Redesigning a minibinder for a GH84 domain-containing protein

The target is a GH84 domain-containing protein from candidate division WOR-3 bacterium 4484_100.

Target sequence: MKSKLFGVVEGFYGKPYTFSERYDLITFLKQIGGNTYIYGPKSDPYHRRRWTIPYPKNILEKLSRLNEYAQTSGIKFIYALSPIKSANLVRVIKKIESIIEIGIKLVLILTE

Starting binder: MDLLEFARAALRRAARYGVPPSGLILVELDPGVSLEENKRFTRDVRRAVRSMSDDEAIAYTREADRRR

Structure prediction before any mutation:
Amino acid sequence: MKSKLFGVVEGFYGKPYTFSERYDLITFLKQIGGNTYIYGPKSDPYHRRRWTIPYPKNILEKLSRLNEYAQTSGIKFIYALSPIKSANLVRVIKKIESIIEIGIKLVLILTE
Amino acid sequence: MDLLEFARAALRRAARYGVPPSGLILVELDPGVSLEENKRFTRDVRRAVRSMSDDEAIAYTREADRRR
Repeated sequence: MKSKLFGVVEGFYGKPYTFSERYDLITFLKQIGGNTYIYGPKSDPYHRRRWTIPYPKNILEKLSRLNEYAQTSGIKFIYALSPIKSANLVRVIKKIESIIEIGIKLVLILTE
Repeated sequence: MDLLEFARAALRRAARYGVPPSGLILVELDPGVSLEENKRFTRDVRRAVRSMSDDEAIAYTREADRRR
């Protein structure tokens, strides 16, 4: 059976998963032969409502560790950026740079 | 709903994210159900798309775009 890419999106408005649940999800994806996880919970204020505010250092560290776990598990980690309003390009680039700086290789920009 | 309809819904989500359907099938997780229920649904979708050809995935994505 040939499957190119299969994955899941944490892109909902409800309560975001805990990091423990995200590790579980990455492990599950590996077990079923999936290979892609998109991080973009809309209730994360640093993702959507207040996306221009930098993540606190402790959250960046947790994201970095989760990204490393995904990479070692063969799971592509994609960070989704959802600017609520017409985004200032400079601010979008700055946000993307902070995400790439922790080792995340793929950033997706969602528009409404 | 059968597994192919679940896979079709996932393909509509992939088109919404601008990802080519021939290369990626995305399941959007539902916060209204448990993580274990989301896992079961995701496993069901993977099983349904196991036999899906690239042409089938493309057809589902084109139909989803038409219905938007």

Nothing here has been measured: every structure and every effect on binding is a prediction.

We begin with P31I and R43D, which probably impair binding badly. In the starting design, our first template, binder loop residue P31 rests against the target's F12 and G14, while R43, in the binder's second helix, lies along target F28. The variant cannot be placed reliably on the target. Isoleucine may loosen a loop that proline holds in shape, and aspartate is short and charged for covering an aromatic ring. The template stays.

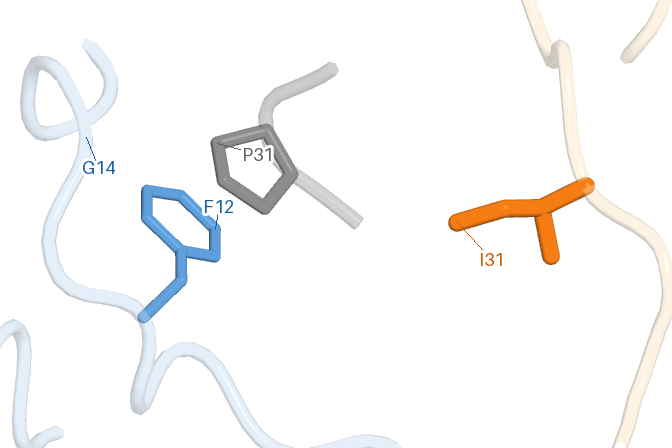
P31I overlaid on the template's pose, with the old side chain gray, the new one orange, and target residues F12 and G14 blue. Throughout, dashed lines are the polar contacts of just the one model drawn; the text goes by what most predictions agree on, which may be fewer bonds.

Next come S22G and N38I, and the predicted hold on the target is much looser. Binder S22 is a loop residue with no regular partner, but N38, in the second helix, hydrogen bonds to target Y17. Isoleucine's side chain cannot make that bond, and glycine may add unwanted flexibility. With no dependable model of the complex, both remain guesses.

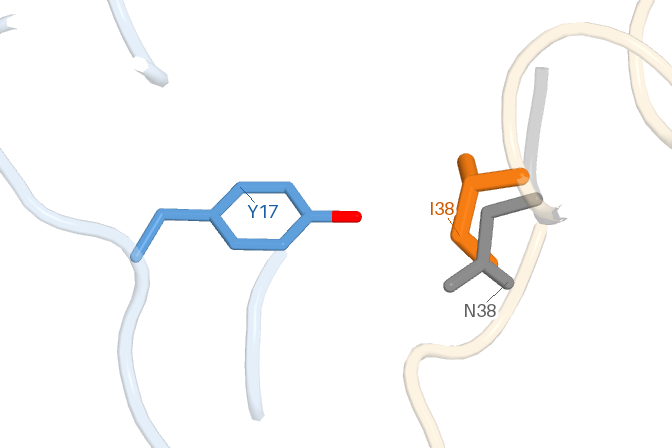
N38I beside target Y17.

If we introduce P31Y and T42M, we can expect far weaker binding. Proline again leaves its place by target F12 and G14, and the binder's second helix gains a long methionine where a compact threonine meets target F6 and F28. Either larger side chain could crowd the interface, though the variant's position is too uncertain to tell.

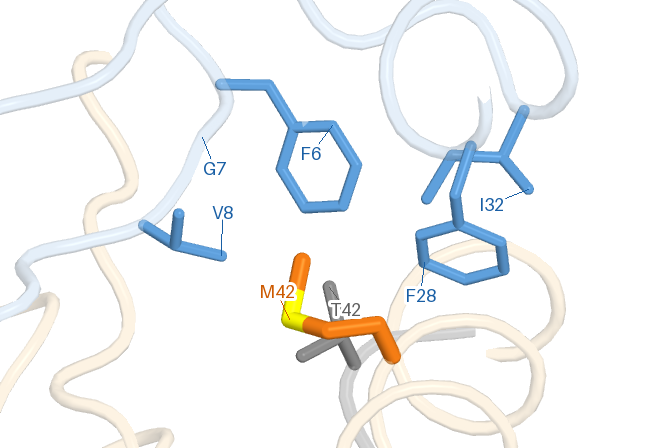
T42M among target F6, G7, V8, F28 and I32.

With V27E and K39R, the binder is expected to bind less tightly. V27 belongs to the binder's strand, touching target F6 and making backbone hydrogen bonds to G7 and V9. Binder K39 forms a salt bridge with target D24 and leans on F28. No trustworthy pose emerges. Arginine keeps the positive charge, so the likelier culprit is a glutamate in valine's greasy surroundings, but neither is tested alone.

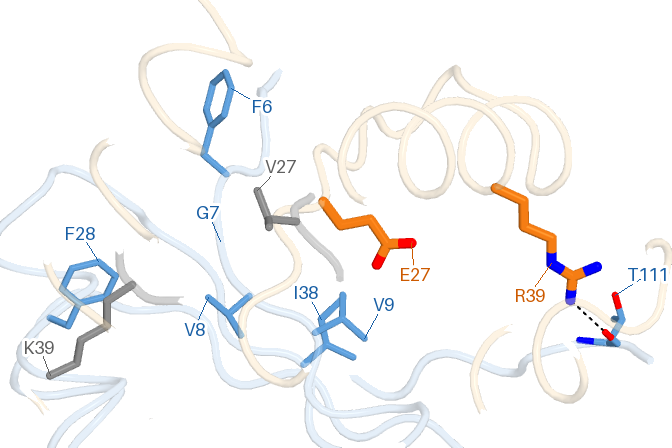
V27E and K39R with target residues including F6, G7, V9 and F28.

In simulations, the variant with Y17K and T42R binds far less favorably than the template. The binder's own Y17, in a loop, has no consistent contact to lose, while T42 sits against target F6 and F28. Again the docking is unresolved. Like methionine, arginine may be too long for threonine's place. Every change so far is discarded.

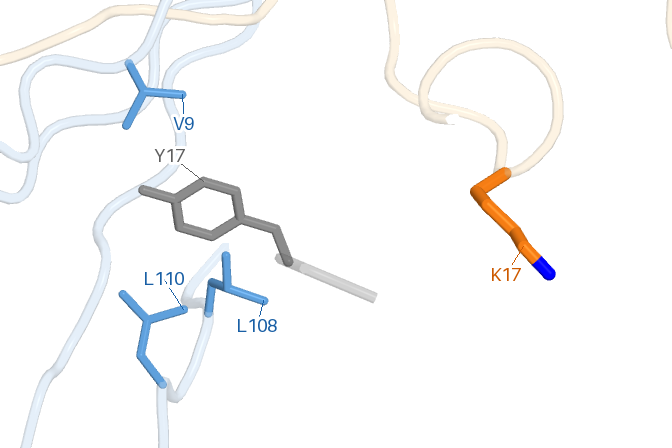
Y17K overlaid on the template's pose, near target V9, L108 and L110.

L29F together with R50M is a probable setback. Binder L29, just past the strand, nestles among target V8, V9, F12, Y17 and L25, and bonds to V9 through its backbone. R50, in the second helix, has no lasting partner. The variant yields no convincing complex, perhaps because a rigid ring fits this hydrophobic site less well than leucine. We keep the starting design.

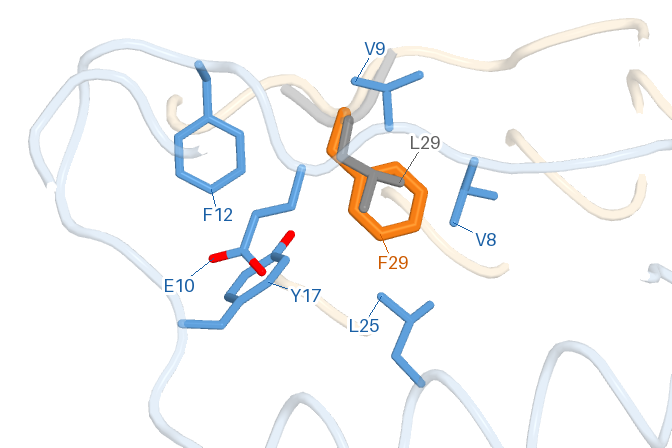
L29F among target V8, V9, E10, F12, Y17 and L25.

The next changes are F6L and R13P, and the modelled grip is much tighter. Both lie in the binder's first helix, and neither position keeps up a contact with the target before or after, so the contacts do not explain the gain. Proline tends to interrupt helices, and either change might alter how this segment folds. This variant becomes the template.

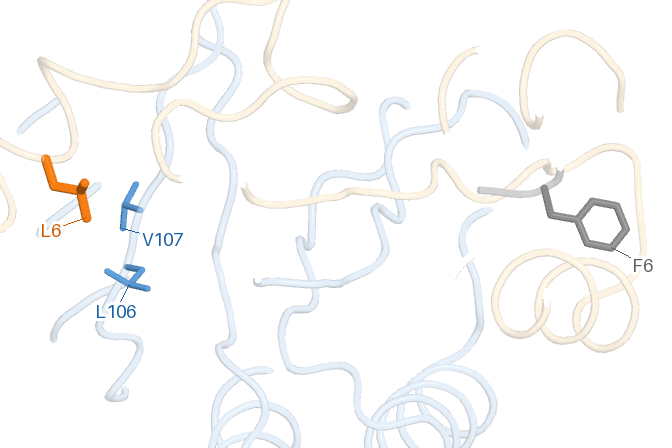
F6L near target L106 and V107, with the old binder overlaid on the new pose.

Add G18F and E28R, and the predicted result is tighter binding. Binder loop residue G18 has no regular contact, whereas F18 settles against target I78 and L106 and makes a backbone hydrogen bond with V107. Binder strand position 28 only grazes target V9 either way. The first helix also joins in, with binder L3, L4 and L11 meeting target L89, I109 and I96, respectively. The new ring plausibly anchors this end of the binder to a hydrophobic patch, though the credit belongs to the pair. Both are carried forward.

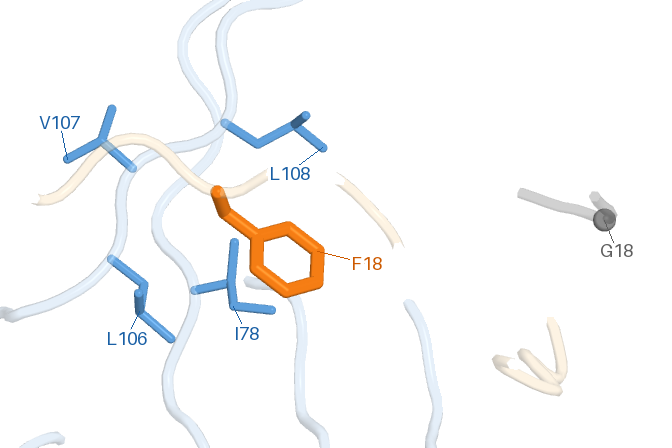
G18F with target I78, L106, V107 and L108, the old binder overlaid on the new pose.

With P13R and R46Q, the binder is expected to bind more tightly. Binder position 13 returns to arginine and still stays clear of the target. In the second helix, Q46 does just what R46 did, touching target F6 and I32 and hydrogen bonding to the I32 backbone. The new contacts are elsewhere: binder L4 reaches target P83, and L11 reaches V107 and I109. Removing the proline may let the first helix seat more fully. This is the new template.

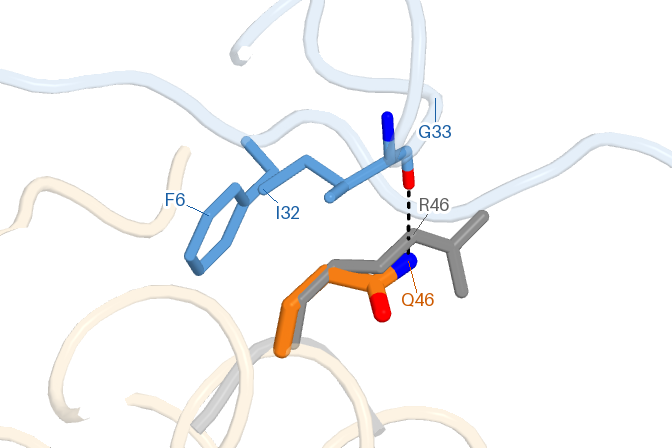
R46Q beside target F6, I32 and G33.

Simulations of the L4K and A15E variant show far less favorable binding than the template. Binder L4 covers target P83 and I109, but lysine holds on to neither. Binder loop residue A15, which only brushes target K105 and L106, meets V9 instead as glutamate. Binder L3 also loses target N88, and R8 loses its hydrogen bond to the I109 backbone. Added charge seems to unseat the first helix from its oily patch, and the template stands.

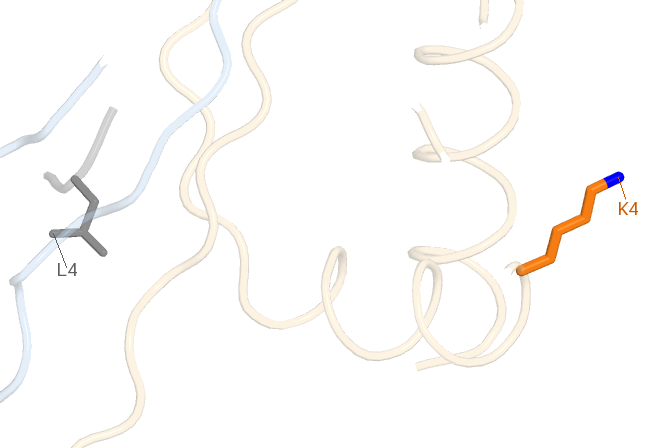
L4K, with the old binder overlaid on the new pose.

R8Q with R16W is likely to be a large impairment. Binder R8 lies against target I109 and bonds to its backbone. Loop residue R16 runs along target I100 and K105, hydrogen bonds to the I104 backbone and pairs its own backbone with V107. Neither replacement keeps a stable contact, and binder L4 leaves target P83 and I109. New contacts, including binder L3 with target L108 and binder F18 with target K4, do not compensate. Arginine's combination of a long nonpolar stem and a hydrogen-bonding tip may be what suits these sites. We keep both arginines.

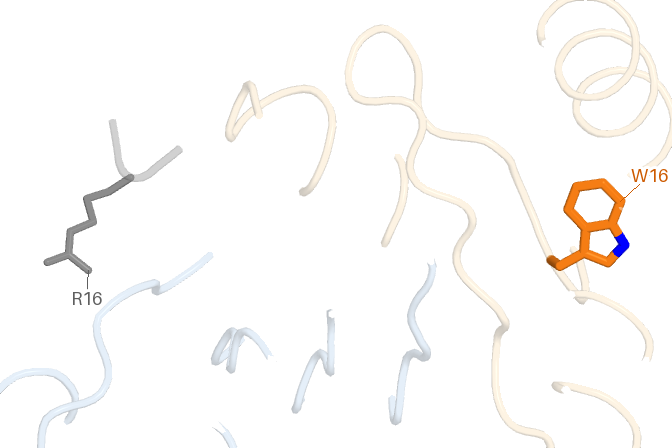
R16W, with the old binder overlaid on the new pose.

Now we change L3Q and R28L, and the computed hold is far looser. Binder L3 sits against target A87, N88 and L89, and glutamine gives all of that up. Binder L28 makes fuller contact with target V9 than arginine did, but L4 loses target P83 and I109, and R8 its hydrogen bond. The polar glutamine may release the tip of the first helix. Neither change is kept.

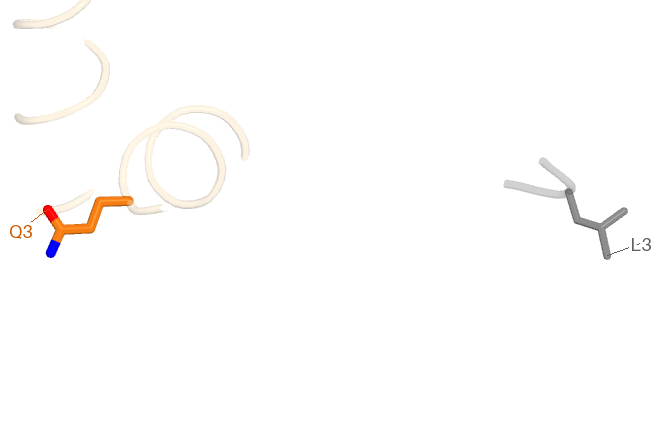
L3Q, with the old binder overlaid on the new pose.

If we introduce R28E and P31G, the models show much weaker binding. Binder E28 merely skims target V9, G11 and K42, much as arginine skimmed V9. Glycine trades proline's contact with target F12 and G14 for a faint touch on F12. Farther off, binder L4 loses target I109, and L11 loses V107 and I109. Glycine offers less surface and less rigidity, though the charge reversal may also matter. The template is unchanged.

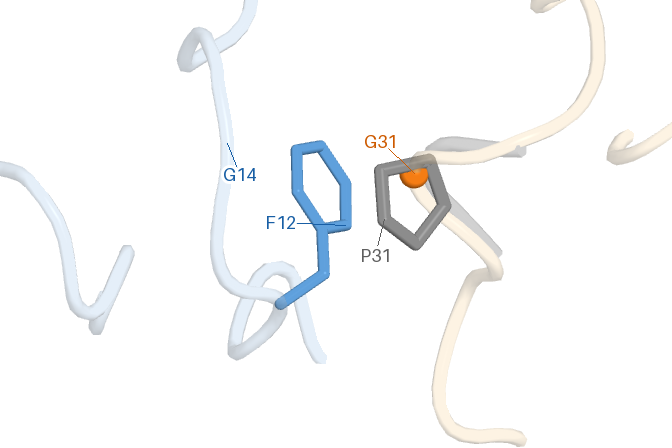
P31G beside target F12 and G14.

With L35M and D54N, the binder is expected to bind about as tightly as before. In the binder's second helix, methionine keeps leucine's contacts with target Y17 and E21 but drops D24. In the third, asparagine reduces a salt bridge with target K4 to a glancing contact. That bridge appears dispensable, unless methionine offsets its loss. With no clear gain, the template stays.

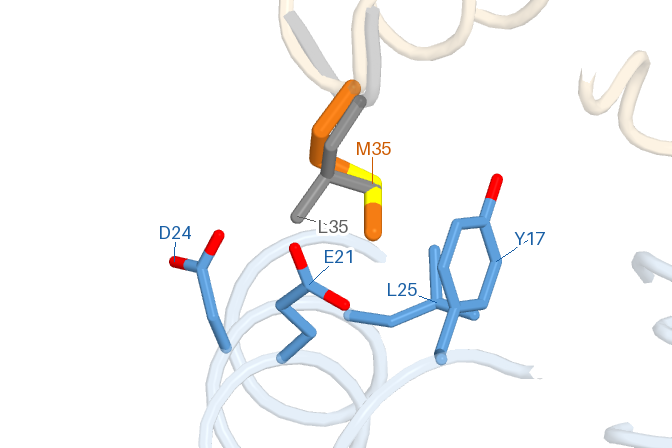
L35M with target Y17, E21, D24 and L25.

In simulations, A7I with L29Y binds far less favorably than the template, and the binder shifts. In its first helix, I7 presses on target V92, which alanine only brushed. Binder Y29 gives up leucine's contacts with target V8, V9, E10 and F12, along with the backbone bond to V9. It instead touches L25 and F28 and hydrogen bonds to target Y17. Binder L24 and V27 gain contacts, but L4 and L11 lose target I109. As with phenylalanine, the ring may be too bulky for this site, so we discard the pair.

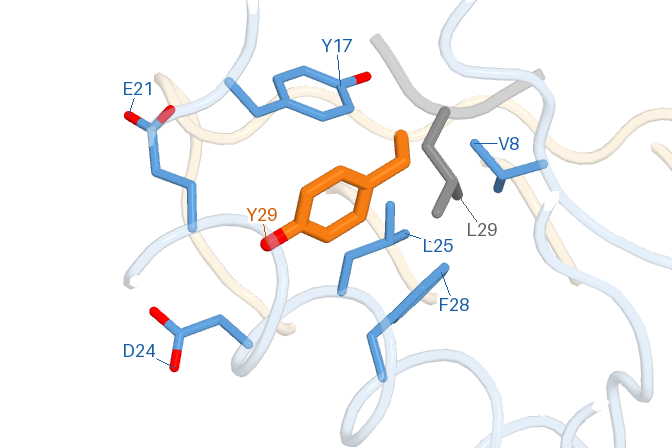
L29Y near target V8, Y17, L25 and F28, with the old binder overlaid on the new pose.

P31F and K39E probably weaken binding severely. They remove the binder's proline from target F12 and G14 and put a negative charge where lysine pairs with target D24 and leans on F28. The complex cannot be modelled with any certainty, but repulsion from D24 is plausible. All the replacements for P31 fare poorly, although each comes with a second change. The template stays.

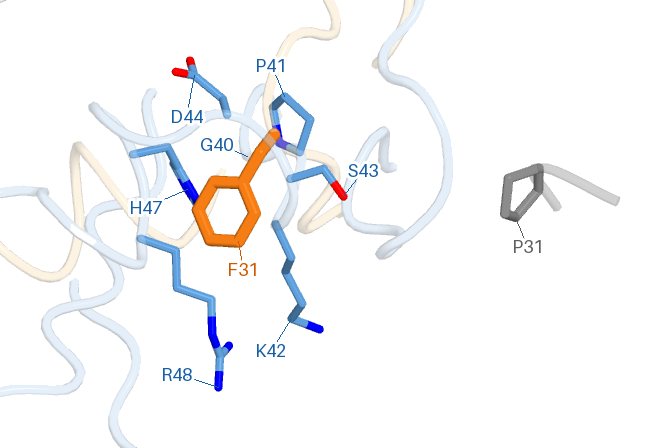
P31F overlaid on the template's pose, near target residues including P41, K42, S43 and D44.

The best design overall is the one from round nine, carrying F6L, G18F, E28R and R46Q. It has a confidently modelled interface and is predicted to bind far better than the start.

Final binder: MDLLELARAALRRAARYFVPPSGLILVRLDPGVSLEENKRFTRDVQRAVRSMSDDEAIAYTREADRRR

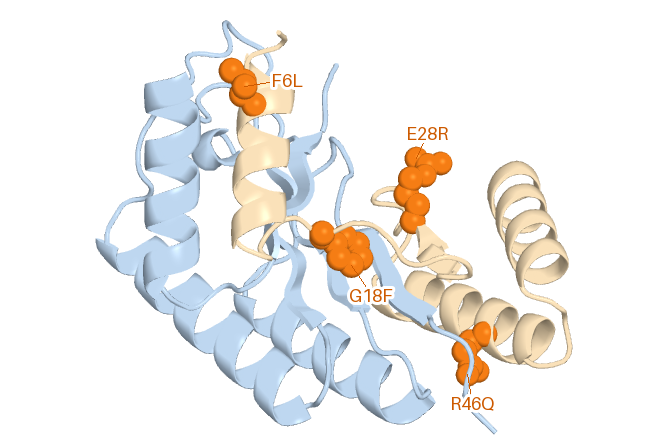
The final complex, with the target pale blue, the binder pale orange, and side chains that differ from the start as orange spheres.

So what does this target want? The predictions favor a binder strand whose backbone pairs with target L5, G7 and V9, through binder I25, V27 and L29, with nonpolar side chains along it. They prefer leucine at binder position 29 and proline at 31. In the binder's second helix, they favor N38 bonding to target Y17, a positive K39 opposite D24, and compact T42 and long R43 against F28. Glutamine serves at 46, and methionine seems tolerated at 35.

They also favor covering the hydrophobic surface around target L89, I96 and L106 to I109. That takes binder leucines at 3, 4 and 11, phenylalanine at 18, and arginines at 8 and 16 that reach the target's backbone.

The changes to avoid in the binder appear to be polar or charged residues at 3, 4 and 27, aromatic rings at 29, long side chains at 42, acids at 39 and 43, and any replacement of P31. Since changes always come in pairs here, each of these preferences is an inference.